The target was a bacterial type II toxin-antitoxin system mRNA interferase toxin of the RelE/StbE family.

Target sequence: MKRKIEYSPGYLRDAKKIAKKYPHLKKSYTELLDKLSNNPFNPTLRTHPLKGNLEGKYACSLTYELRVVFKLYDDIVHLLDIGSHDEVY

Starting nanobody (VHH), numbered sequentially along the chain: EVQLVESGGGLVQPGGSLTLSCAASGSIDNILMDAWYRQAPGKKRELVAGIPFWDITNYMDSVKGRFTISRDNAKNSVYLQMNSLRAEDTAVYYCAAIADVGNQFQLYWGQGTLVTVSS

Folding the sequences together gives this model.
């Protein structure tokens, strides 16, 4: 079944900045959230596990440059950060 | 201090409709998300609907297609239109705002409005 999307306050802050900078990505973002809710490992998301200080978390691609970082629970995708590769790693 | 005040709750029959309103007593700077939560007896408070950014709306699965969240910035108000109400929707509904004030996250809650769906 679908996982519920939950937002950290830090994610909301960074996502608001991304939304202002890239208003044209609204549709792509909505599609990404739907895919994450249905299957976080959908191949089109390019999801991969993170290492080091970010171990236990995953990243997927909104664009070639922009990543969404999240943590998985049984029924929740917990969104943690969004930004360019250099900003989130 | 800014207060959120809910109104519009009440007793309604299954299949009925209600509109919940949430008015802010003043401006809240840098809102990250406006939301409605609900809490049924013996259950945890849960997110029903939210408006984070890009004017994207997010709904819990059980209310999709039946509930609509909206915002009127001129009136400093957030609404929840509830249609096709069911007994399982009985709960105290709370409006909330998450804001980034001075690099601290602030969470504002209303006092709650009771919705009872009963034959």
């Amino acid at each position: 079944m679908k996982r519920k999307i939950e937002y950290s306050p830090g994610y909301l802050r960074d996502a608001k900045k991304i939304a202002k900078k890239y208003p044209h990505l609204k549709k792509s973002y909505t599609e990404l959230l739907d895919k994450l809710s249905n299957n976080p490992f959908n191949p089109t998301l390019r999801t991969h596990p993170l290492k080091g200080n970010l171990e236990g978390k995953y990243a997927c691609s909104l664009t070639y440059e922009l990543r969404v970082v999240f943590k998985l629970y049984d029924d929740i995708v917990h969104l943690l950060d969004i930004g360019s590769h250099d900003e989130v790693y | 201090e800014v207060q959120l005040v809910e109104s519009g709750g009440g007793l309604v029959q299954p299949g009925g409709s209600l509109t919940l309103s949430c008015a802010a007593s003043g401006s809240i700077d840098n809102i990250l998300m406006d939301a409605w939560y609900r809490q049924a007896p013996g259950k945890k408070r849960e997110l029903v609907a939210g408006i984070p950014f890009w004017d994207i709306t997010n709904y819990m699965d059980s209310v999709k297609g039946r509930f609509t969240i909206s915002r009127d910035n001129a009136k400093n108000s957030v609404y929840l239109q509830m249609n096709s109400l069911r007994a399982e929707d009985t709960a105290v509904y709370y409006c909330a705002a998450i804001a980034d004030v001075g690099n601290q996250f602030q969470l504002y809650w209303g006092q709650g409005t009771l919705v009872t769906v009963s034959s």

All structures, and all judgments of whether binding rose, fell or held, were computed rather than measured.

Step 1 introduced I28T into the binder's CDR1, where the isoleucine had no persistent target contact. The predicted effect was positive, and the variant became the baseline. T28 also lacked a lasting contact, but binder D29 gained a backbone hydrogen bond to target K16, while binder I56 left target K26. The benefit may have come indirectly, through the loop's conformation.

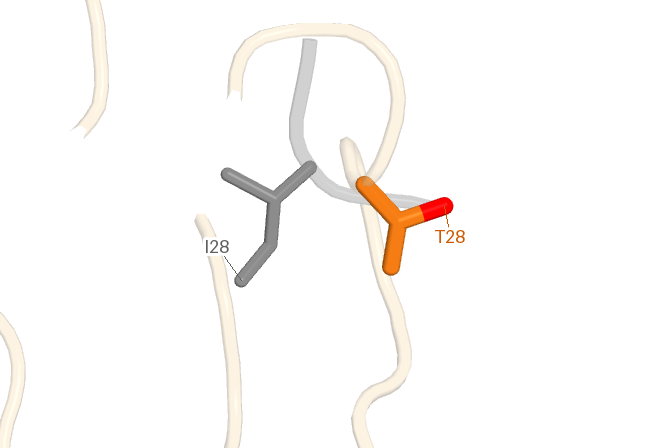
I28T, with the old binder overlaid on the new pose, the old side chain gray and the new orange; target residues, blue in other close-ups, were too distant to draw. Dashes in these pictures mark polar contacts in a single prediction; the text follows the consensus of the predictions, so the two can differ.

Step 2 tested W54Y in CDR2. The tryptophan lay against target A19, L25, K26 and Y29 and made a backbone hydrogen bond to K26. The variant was inferior by the score and was set aside. Tyrosine kept these contacts, adding target P23 and a hydrogen bond to the target Y22 backbone. The contacts did not explain the loss, although a smaller ring may have filled the site less fully.

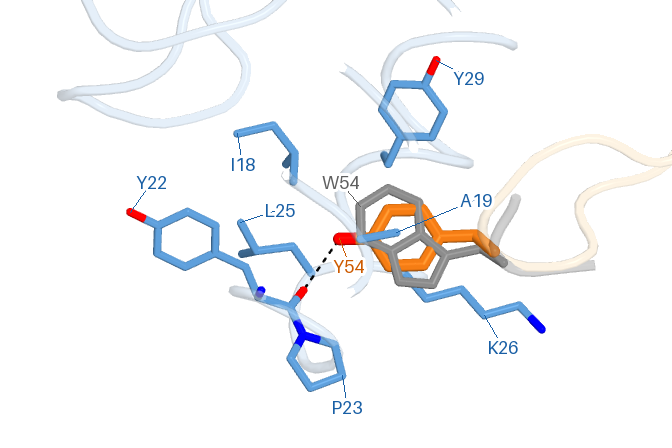
W54Y among target A19, Y22, P23, L25, K26 and Y29.

Step 3 combined N30S in CDR1 with P52L in CDR2. N30 had grazed target K16, and P52 had rested on target Y7. The pair was computed to be favorable and was carried forward. Both positions kept their partners, while binder W54 gained target I18, P23 and a hydrogen bond to the Y22 backbone. Binder F53 lost target Y11 and A19, and binder F105 lost target G10. Better seating of W54 was a plausible cause, attributable to neither mutation alone.

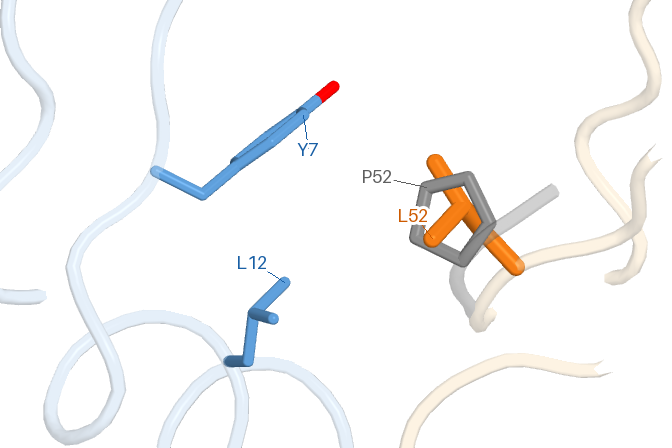
P52L beside target Y7 and L12.

In step 4, D29W replaced a CDR1 aspartate whose backbone hydrogen-bonded to target K16. The predicted effect was about neutral, and the baseline stood. W29 kept the bond, presumably because a main-chain interaction depends little on the side chain.

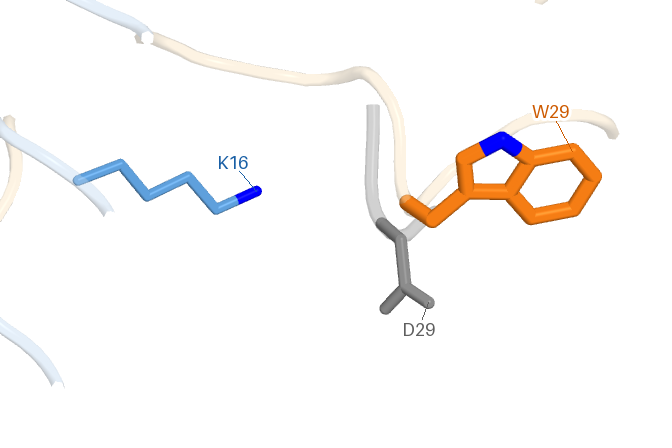
D29W near target K16.

Step 5, F53A, removed a CDR2 ring that contacted target L12, A15 and Y29. This design was superior by the score and became the baseline. A53 touched only A15, while binder W54 reached target I82 and gave up its backbone bond to K26. A small neighbor may have let the tryptophan settle better against the hydrophobic surface.

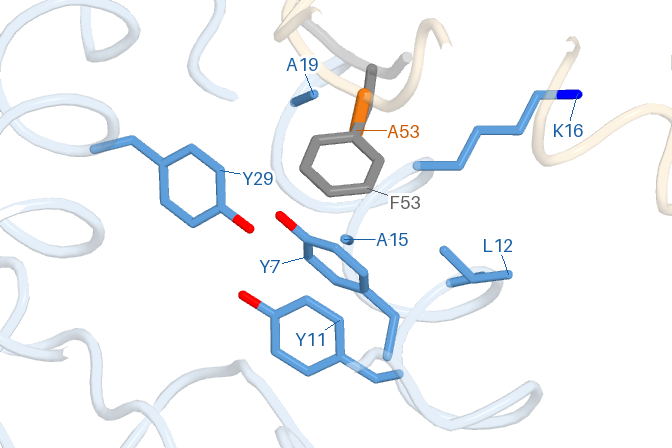
F53A facing target L12, A15 and Y29.

Step 6 paired D29E with W54Y. D29 had its backbone bond to target K16; W54 contacted target I18, A19, P23, L25, K26, Y29 and I82 and hydrogen-bonded to the Y22 backbone. The predicted effect was strongly negative, and both mutations were dropped. No reliable binding pose emerged. Loss of the extensively packed indole was the likelier cause, though this step did not separate the two.

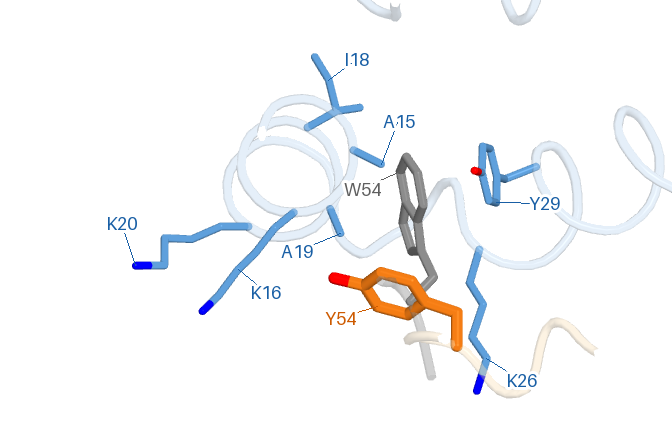
W54Y with target I18, A19, K26 and Y29.

Step 7 changed the same residues, the one bonded to target K16 and the one nestled around target A19 and Y29, through D29L and W54E. Computed to be highly unfavorable, the variant was rejected. It could not be placed on the target with confidence. A carboxylate would probably suit the largely nonpolar site poorly, despite nearby target K26, but D29L may also have contributed.

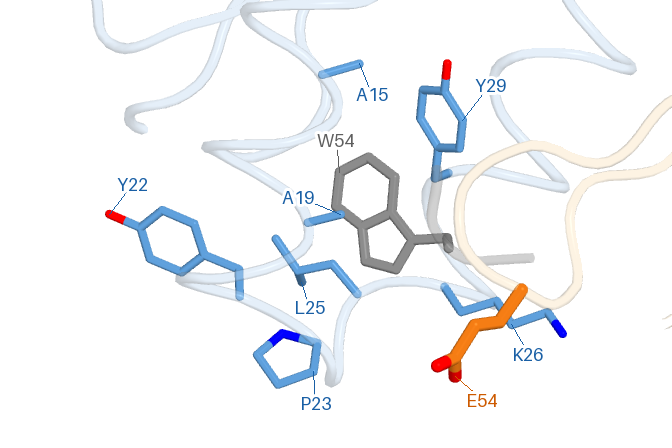
W54E, overlaid on the earlier design's pose, with target A19, L25, K26 and Y29.

Step 8 made M33K in CDR1, where methionine lightly touched target L12. The variant was roughly level with the baseline by the score and was not adopted. K33 packed against L12, binder F105 regained target G10, and binder I56 lost target T30. Lysine's aliphatic stem may have stood in for methionine.

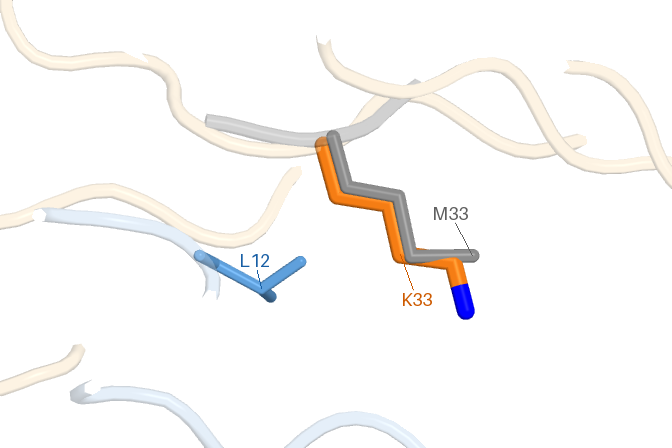
M33K next to target L12.

Step 9 joined S30G to the CDR3 mutation D100S. S30 had brushed target K16, whereas D100 packed against target R13 and formed a salt bridge with it. The result was far inferior by the score and was discarded. The pose shifted: G30 had no lasting contact, S100 only grazed R13, binder D29 and I31 lost their backbone bonds to K16, and binder L32 left R13. Binder D34 and A53 met target L12 and Y29, respectively, and binder K64 approached the like-charged target K2. The missing salt bridge, glycine's flexibility or both could have been responsible.

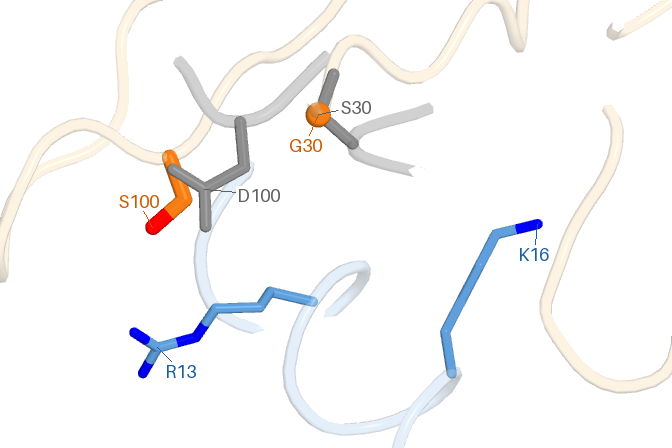
D100S and S30G with target R13 and K16.

Step 10 introduced A53V and, in CDR3, F105Y. A53 had touched target A15, and F105 had lain on target P9 and R13. The predicted effect was markedly negative, so the baseline remained. V53 reached target A15, K16 and Y29. Y105 kept P9 but exchanged R13 for target L12 and a hydrogen bond to the Y7 backbone. Binder M33 also packed against L12, and binder I56 lost target T30. Crowding by the branched valine or repositioning of the aromatic ring may have outweighed the added contacts.

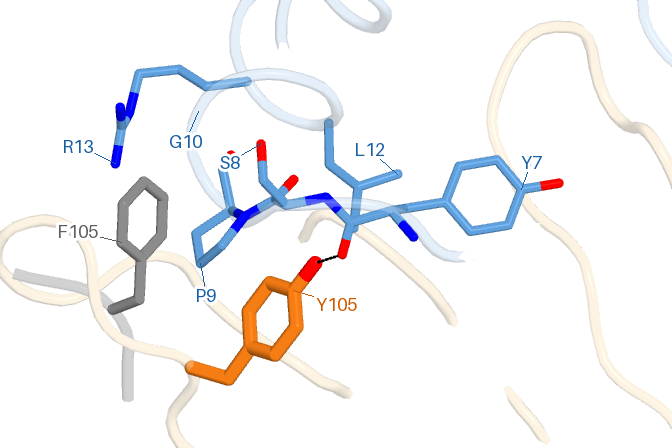
F105Y among target Y7, P9, L12 and R13.

In step 11, D29M and S30L altered the residues that respectively bonded to and skimmed target K16. The combination was computed to be unfavorable and was not kept. L30 packed against K16, but M29 lost the backbone bond, binder L32 lost K16, and binder I56 lost target T30. Added bulk may have displaced the CDR1 backbone.

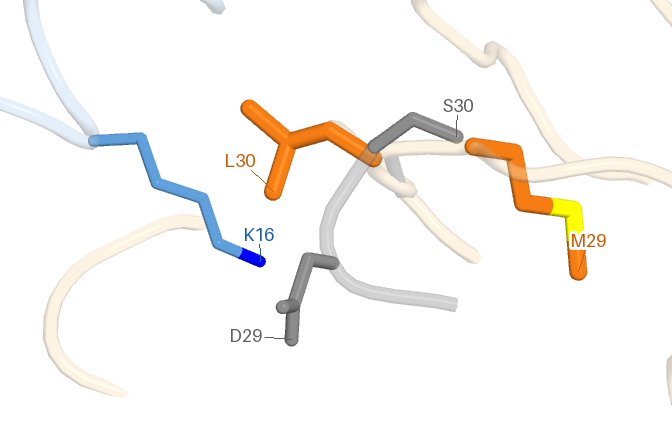
S30L and D29M around target K16.

Step 12 combined A53F, at the contact with target A15, and N103G, at a CDR3 residue that scarcely reached target R13. By the score it was inferior, leaving the baseline unchanged. G103 still grazed R13, and F53 again contacted target L12, A15 and Y29. Binder W54 recovered its bond to target K26 but lost I82. This reversal of step 5 pointed to the phenylalanine.

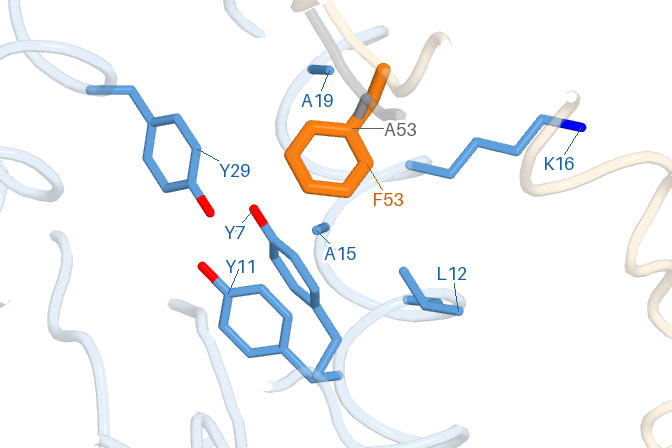
A53F facing target L12, A15 and Y29.

Step 13 applied W54V and F105Y to the aromatics that occupied the patch around target A19 and Y29 and covered target P9 and R13, respectively. The pair was computed to be very unfavorable and was abandoned. No trustworthy pose was obtained. Valine was probably too small to replace the indole, although the tyrosine's share was unresolved.

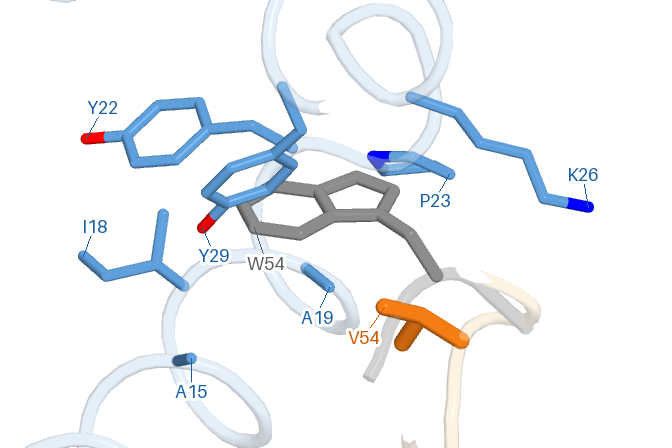
W54V with target I18, A19, P23, K26 and Y29.

Step 14 made W54Y alone, now that the tryptophan's contacts included target I18, P23 and I82. The predicted effect was large and negative, and tryptophan was retained. The variant had no dependable pose, so this mutation sufficed to produce a loss like that in step 6. The penalty exceeded that in step 2, perhaps because the loop relied more on W54 once binder F53 was gone.

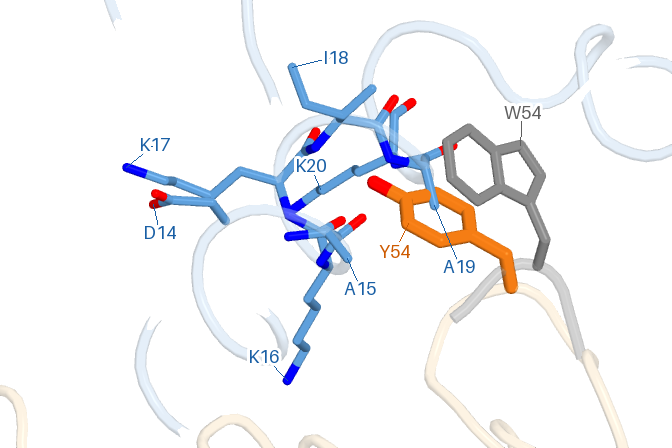
W54Y, overlaid on the earlier design's pose, with target A15, I18 and A19.

Step 15 brought together L52V and the CDR3 mutation I98L. L52 had rested on target Y7, and I98 had marginal contact with target L12. Superior by the score, the variant became the baseline. V52 packed against L12 instead of Y7, while L98 remained marginal. Binder W54 regained its backbone bond to target K26, and binder I56 lost target T30. CDR2 may have fitted the helical surface better, but neither mutation was tested alone.

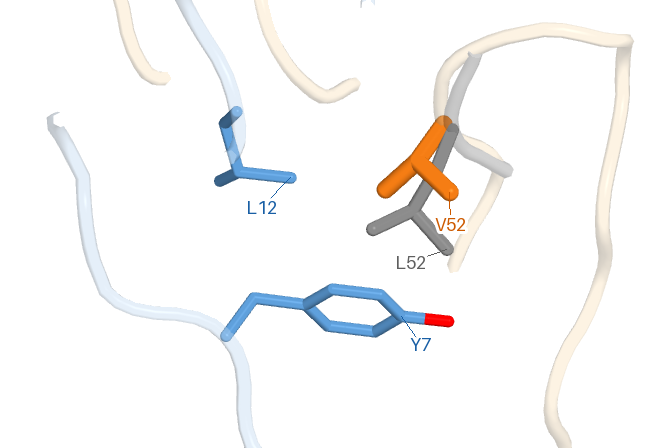
L52V beside target Y7 and L12.

Step 16 tested N103G by itself, with the asparagine now lacking any stable target contact. It was computed to be essentially neutral and was not carried forward. G103 only skimmed target R13, consistent with a peripheral position.

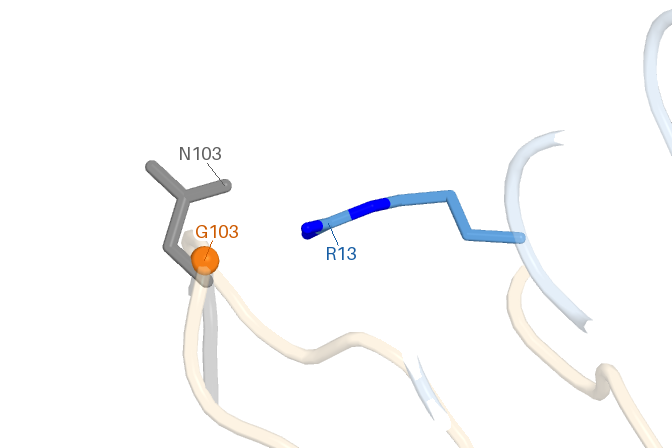
N103G near target R13.

Step 17 coupled V52T with F105Y. V52 had contacted target L12, and F105 had covered target P9, G10 and R13. The predicted effect was negative, and the baseline was kept. T52 held L12, but Y105 retained only P9. Either new hydroxyl may have been costly in a nonpolar contact.

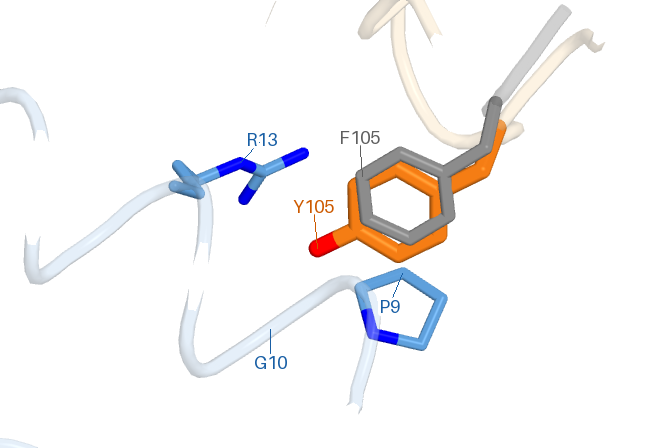
F105Y with target P9, G10 and R13.

Step 18 placed I31W in CDR1, where the isoleucine's backbone hydrogen-bonded to target K16. The design proved inferior by the score and was not adopted. W31 preserved the bond, so the contacts left the loss unexplained.

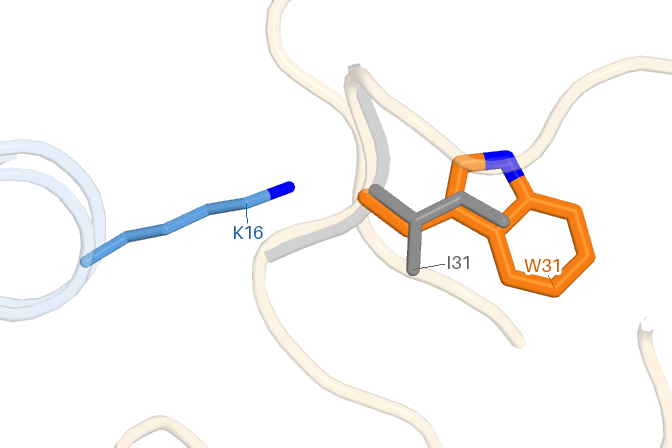
I31W next to target K16.

The best design came from step 15 and carried I28T, N30S, P52V, F53A and I98L. It was far superior to the start by the score, and its interface was predicted with confidence.

Final sequence: EVQLVESGGGLVQPGGSLTLSCAASGSTDSILMDAWYRQAPGKKRELVAGIVAWDITNYMDSVKGRFTISRDNAKNSVYLQMNSLRAEDTAVYYCAALADVGNQFQLYWGQGTLVTVSS

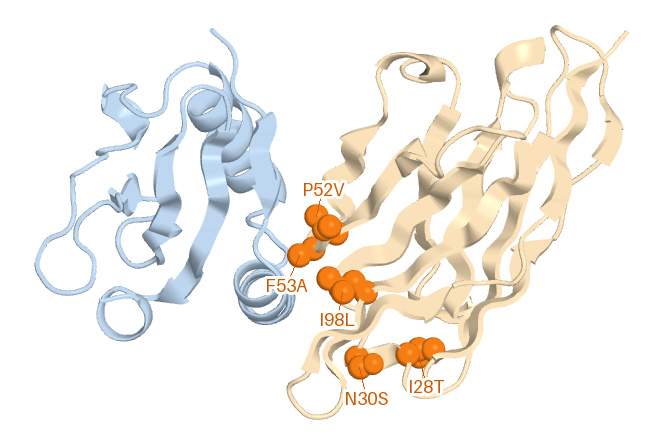
The final complex, with the target pale blue, the binder pale orange and side chains that differ from the start as orange spheres.

Above all, the predictions favored tryptophan at binder position 54, spanning target I18, A19, P23, L25, K26, Y29 and I82 and hydrogen-bonding to the Y22 backbone. They preferred a small alanine at position 53, with nonpolar binder V52 and L32 against target L12 and binder I56 against target Y29 and L33. In the favored arrangement, the backbones of binder residues 29 and 31 held target K16, acidic binder D100 paired with target R13, and binder F105 covered target P9, G10 and R13. Binder positions 29, 33 and 103 each tolerated the single mutation tried there. The predictions argued against replacing W54, enlarging residue 53 or putting tryptophan at 31. Less certainly, since these appeared only in pairs, they also disfavored F105Y, V52T, D100S, and glycine or leucine at position 30.